Fitting a minibinder to a Halomonas HEPN domain

The surface covered by the binder ran across a loop and a helical face of a HEPN domain-containing protein from Halomonas. Small nonpolar side chains lay toward one end, and lysines, arginines and a histidine toward the other. The binder was a helical miniprotein of 75 residues. Every structure and every shift in binding described here was computed, not measured.

The target sequence: MKQEDLQKLSEAILDMDSEAAYRSAISRSYYSAFHAIRELTSDAILDKAPQGSHAVLTAKLESQYGKAIAKHFHKMKRARNSADYDLHKTFFRKDATRMFSDRRFLLDQVAVVHKDLKDNKEEG

The starting binder: MTEEEYERIGELQAEMEGKGDSEKLRYLEEELIALLEKLLASGSAKTKEEREFIEALLAGTELDAKFIAEEIAAQ

A model of the two together, with the target as the first chain:
Amino acid sequence: MKQEDLQKLSEAILDMDSEAAYRSAISRSYYSAFHAIRELTSDAILDKAPQGSHAVLTAKLESQYGKAIAKHFHKMKRARNSADYDLHKTFFRKDATRMFSDRRFLLDQVAVVHKDLKDNKEEG
Amino acid sequence: MTEEEYERIGELQAEMEGKGDSEKLRYLEEELIALLEKLLASGSAKTKEEREFIEALLAGTELDAKFIAEEIAAQ
């Protein structure tokens, strides 16, 4: 299974058009991004972390890609946490599509920085 | 590190899950930071892997706490 399969599932779930669907779509889209970033930041610590260390990944993002990218990921983590656990908060379709946009932005930014880091390391 | 020390870290992380209130989350993050600093200072993280895990988790939790503090200040 690939991380994109989680995003495809998220998009399909969104079409059910209920609050439960919006929450589920947020969660699946976040984890699509999480696994994509985990693969790009590949590290033995993350691979051995017993609890899938979202905080560890945030630190890796800050170290490798800068504070702005880490803060963007932090906001995505907060939104996913709320969707999974805050049953008294109301979620709308736009909250899910915002997560889709946040995921695309994050992955695009990491891809650009990642390519620059590889090019500089290979030239250095 | 002992299984009990790992379990304590996991308990704090689990309690932080579902905390939408920034003030309550900040409190829990500060508790986790203190625990992680204590584990490093006491030498409980005896292997390189354990130390690297605790250091990475500490750095990430401190960063999350900074972002939460910014959320609180913006209210």

The first design made the change G60I in the binder's third helix, where the glycine had only grazed target A55 and A59. It underperformed in silico. No reliable binding pose emerged, perhaps because a branched side chain needed room that glycine had left free.

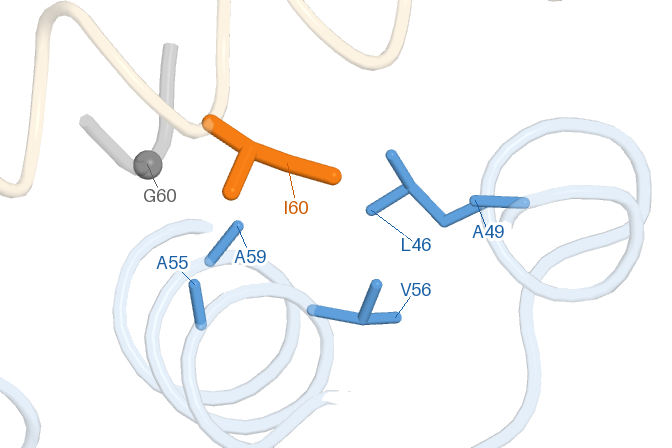
G60I with target A55, V56 and A59; in close-ups the old side chain is gray, the new one orange and the target's residues blue. Dashes in these pictures mark polar contacts in a single prediction; the text goes by what most predictions agree on, which may be fewer bonds.

The next design paired G60Y with T61Y, whose threonine had just brushed target A55. Predicted affinity was far lower, and the placement was uncertain. Crowding could explain both designs that enlarged position 60, although the second tyrosine may have contributed here.

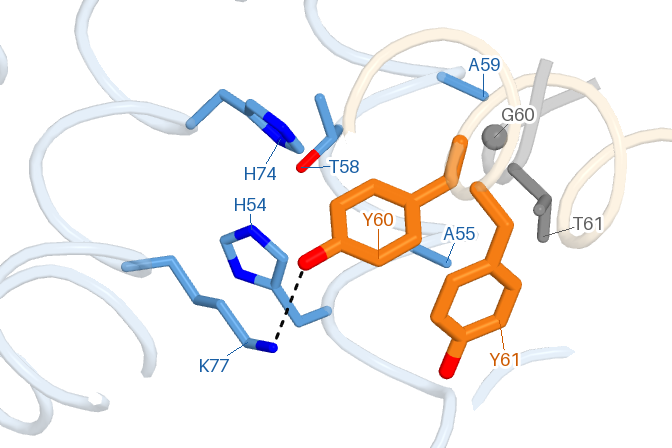
G60Y and T61Y near target A55, T58 and H74.

E71W replaced a binder glutamate that had hydrogen-bonded to target H74 and formed a salt bridge with target R78. The change was predicted to be very damaging. No dependable pose remained, plausibly because tryptophan offered neither the negative charge nor the hydrogen-bond acceptors of a carboxylate.

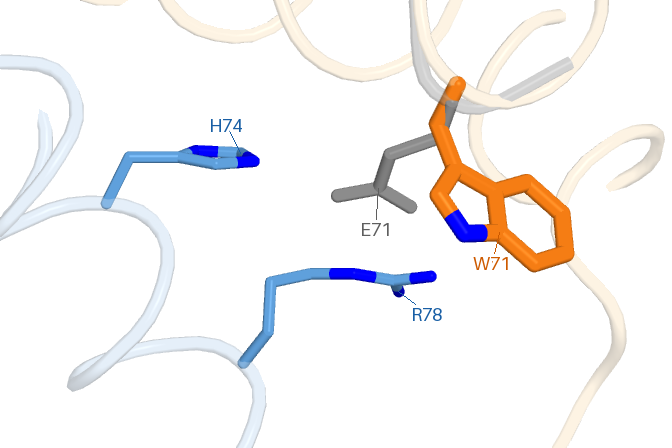
E71W laid onto the earlier pose, with target H74 and R78.

G18W and K19Q came together in a binder loop. The glycine's backbone had hydrogen-bonded to target N81, while the lysine had skimmed target R78 and N81. This design ranked lower and could not be placed with confidence. The loop may have needed glycine's flexibility, but neither change was tested alone.

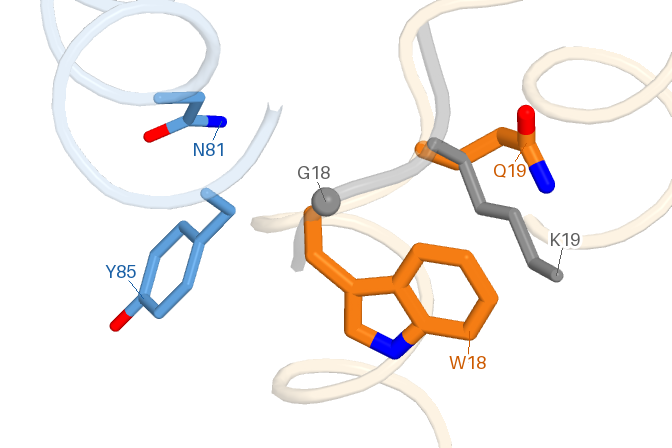
G18W and K19Q beside target N81 and Y85.

Then came E17V with L63P. Binder E17 had made a salt bridge to target R80, hydrogen-bonded to N81 and rested against Y85; binder L63 had lain on target T58 and E62. The design was predicted to bind far more weakly, with no trustworthy pose. Valine could not supply the polar interactions, and proline probably disturbed the helix.

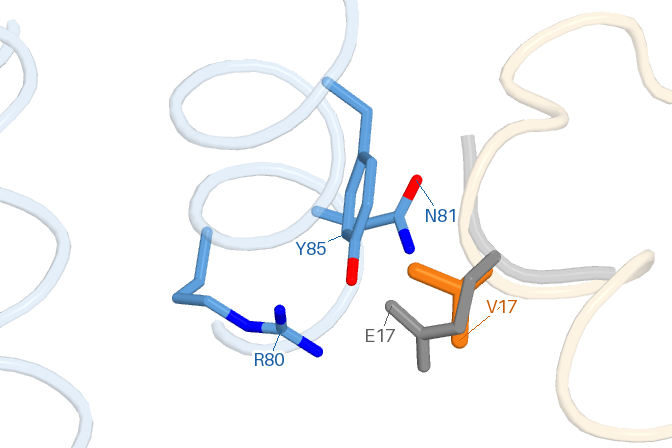
E17V laid onto the earlier pose, with target R80, N81 and Y85.

E49H and E70K altered a binder glutamate at the fringe of target K48 and another that had formed salt bridges with target K67 and K71. The pair underperformed in silico, leaving the pose unresolved. Putting a lysine opposite lysines suggested repulsion, though the histidine's share was unknown.

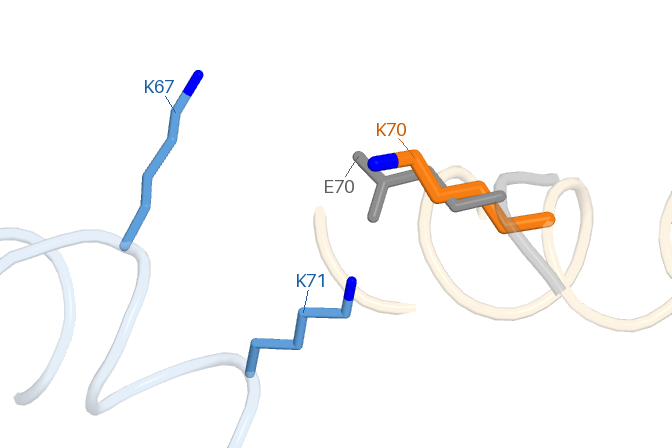
E70K with target K67 and K71.

L63N and I68Q exchanged the binder leucine on target T58 and E62, and an isoleucine that had leaned on target H74 and R78. Predicted affinity fell, and no convincing pose was found. Even charged target residues have carbon-rich portions, and polar amides may have covered these less well.

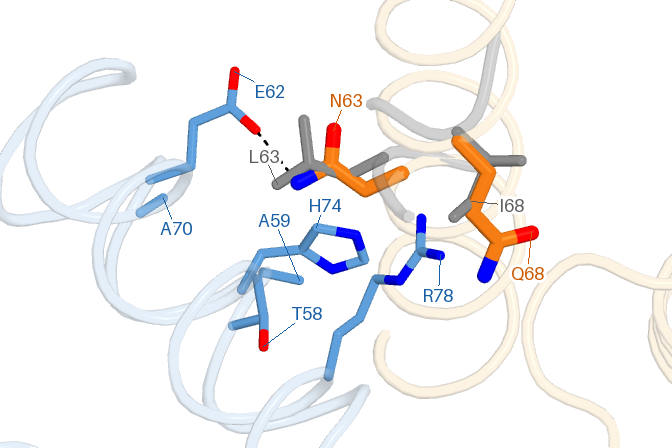
L63N and I68Q near target T58, E62, H74 and R78.

Y6W changed a tyrosine in the binder's first helix that had no consistent contact with the target. The design ranked higher and became the running best, so later designs carried W6. The tryptophan made no consistent contact either, although binder F53 now reached target V56. An indirect adjustment of packing was possible, but the contacts did not clearly explain the gain.

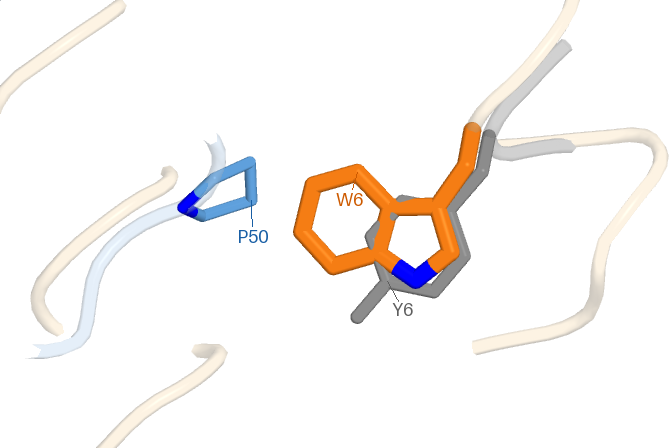
Y6W with target P50.

E17F and D64Y followed. Binder E17 had engaged target R80, N81 and Y85, while binder D64 had packed against and hydrogen-bonded to target H74 and formed a salt bridge with K77. The design ranked far below the running best and had no reliable pose. Aromatic rings had replaced acids facing basic residues, and either loss could have mattered.

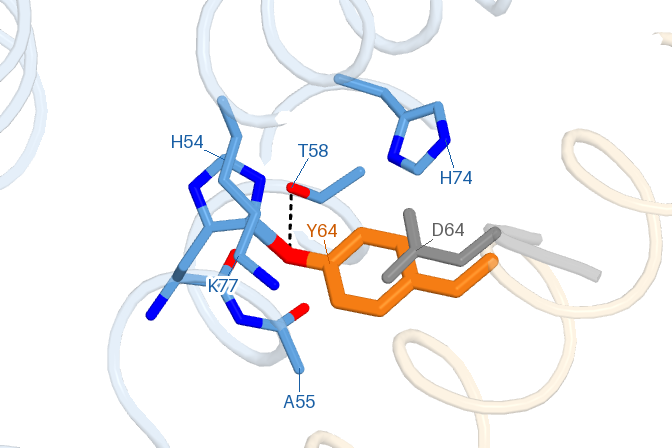
D64Y with target A55, T58, H74 and K77.

E17H changed that same loop glutamate, the partner of target R80, N81 and Y85, by itself. It was predicted to bind more weakly. The histidine settled against target H54 and kept none of the former contacts. This single change suggested that the position needed its carboxylate, a reading that also fitted the valine and phenylalanine designs.

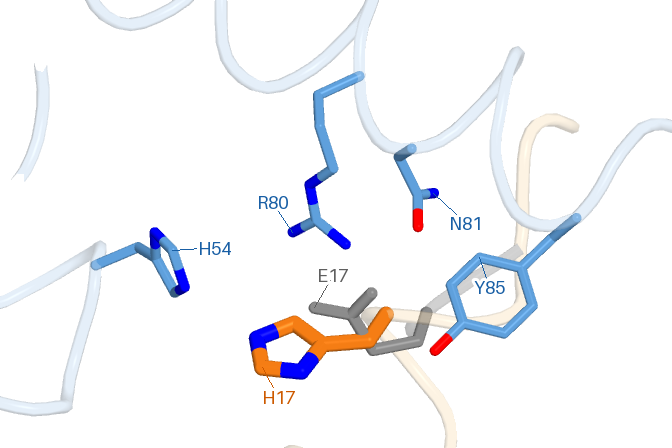
E17H with target H54, R80, N81 and Y85.

In the design with E52V and F67D, the binder's glutamate had touched target I45, and its phenylalanine had spread over target K67, A70, K71 and H74. The combination was predicted to be highly damaging, and its placement was doubtful. Despite the nearby lysines, a small acid probably could not replace a broad ring, though E52V may also have cost something.

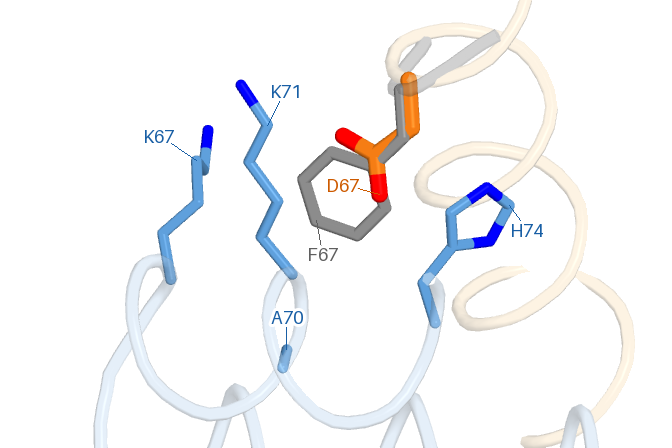
F67D laid onto the earlier pose, with target K67, A70, K71 and H74.

A59R was combined with D64E. The binder's alanine had hardly met the target's own A59, and the aspartate had engaged target H74 and K77. This design outperformed the running best in silico, and both changes were kept. The arginine lay against target A59 and formed a salt bridge with E62. The glutamate retained the K77 bridge and H74 packing, touched A55, and hydrogen-bonded to T58 instead of H74. Longer reach with complementary charge seemed useful, but the credit could not be divided.

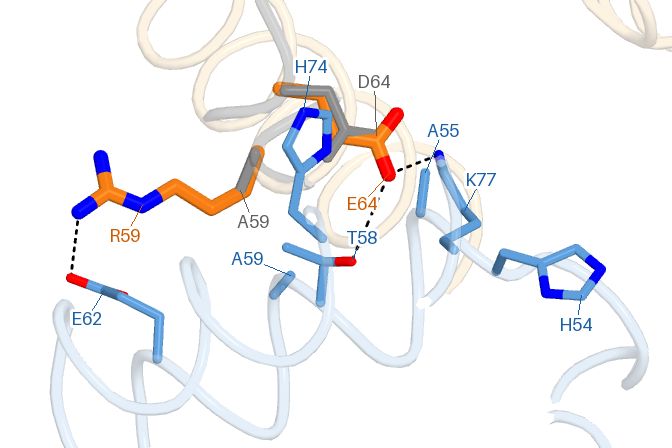
D64E and A59R with target A55, T58, A59, E62, H74 and K77.

E17P and L63F again replaced the binder glutamate at target R80, N81 and Y85 and the leucine at target T58 and E62. Predicted affinity dropped sharply, and no credible pose emerged. Losing the acid was a likely cause once more, compounded perhaps by a stiffer loop or a bulkier residue at 63.

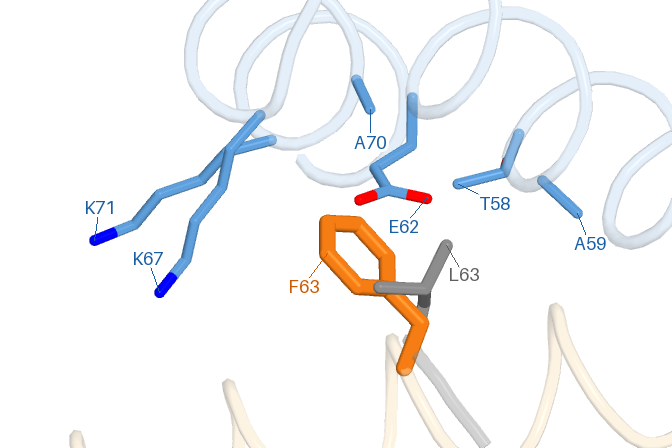
L63F near target T58, E62 and K67.

F53I and L63Y changed the binder ring resting on target A49 and V56, along with the leucine on target T58 and E62. The design ranked lower. The isoleucine touched target L46, K48 and A49 but lost V56, and the tyrosine gained a hydrogen bond to E62 but lost T58. Binder E49 also picked up target I45 and a salt bridge to K48, and binder A56 met target L46. These additions apparently did not repay the lost packing.

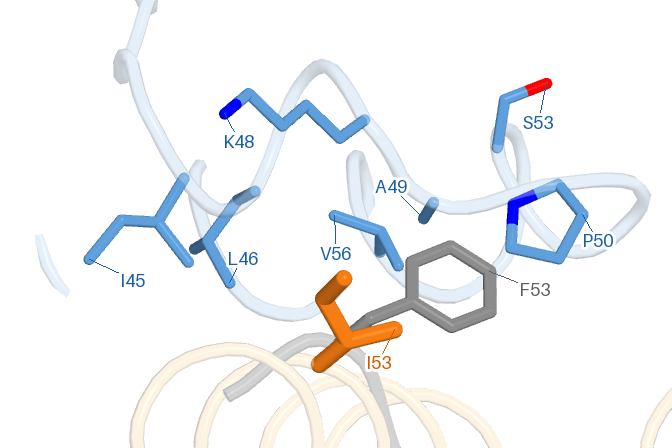
F53I with target L46, K48, A49 and V56.

S22D and F67W replaced a binder loop serine hydrogen-bonded to target R78 and the phenylalanine covering target K67, A70, K71 and H74. The pair was predicted to be advantageous and joined the running best. The tryptophan kept the ring's contacts and extended to target T58, while the aspartate had no lasting partner. Elsewhere, binder W6 reached target L46, I9 reached P50, and the G20 backbone bonded to R78; binder L25 lost R78 and L63 lost T58. Broader aromatic coverage was a plausible reason, though the aspartate's charge could also have helped near this basic surface.

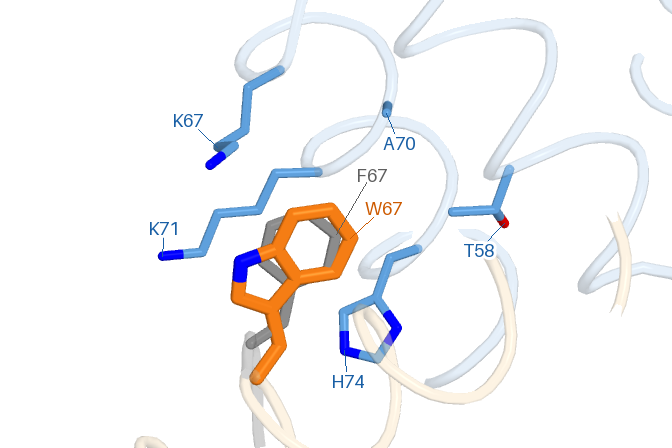
F67W with target T58, K67, A70, K71 and H74.

E3Q neutralized a binder glutamate that had only glanced off target K48. The change was predicted to be tolerated, ranking about level, and the running best stayed as it was. The glutamine made no persistent contact, consistent with a peripheral position.

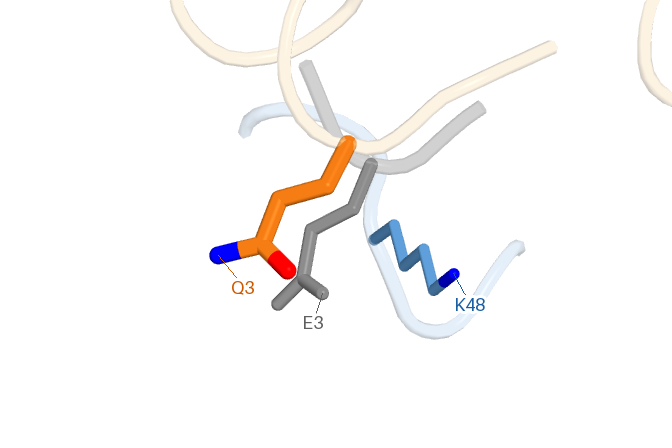
E3Q with target K48.

The best design overall carried Y6W, S22D, A59R, D64E and F67W. It ranked far higher than the starting binder, and its interface was predicted with confidence.

Its sequence: MTEEEWERIGELQAEMEGKGDDEKLRYLEEELIALLEKLLASGSAKTKEEREFIEALLRGTELEAKWIAEEIAAQ

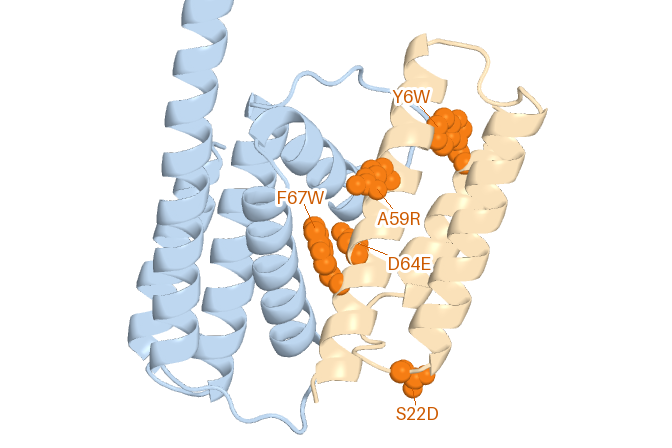
The final complex, with the target pale blue, the binder pale orange and side chains that differ from the start as orange spheres.

For this target, the predictions favored acids opposite the basic residues: binder E17 at target R80 and N81, E71 at R78 and H74, E64 at K77, and E70 at K71. The evidence was most direct for E17 and E71, each of which was changed alone. Binder R59 supplied the opposite charge for target E62.

They also favored broad nonpolar side chains. Binder W67 covered the patch around target A70, K71 and H74, with L63 and I68 alongside, while binder W6 and F53 ended up against target L46, A49 and P50. Much of this support came from paired changes, so individual contributions remained uncertain.

What the predictions disfavored was bulk in place of binder G60 and possibly G18, loss of the interface acids, a lysine facing the target's lysines, proline in the contact helix, and small or polar replacements for the packing residues. The designs that ranked higher kept the charge pairs and extended the side chains that met the target.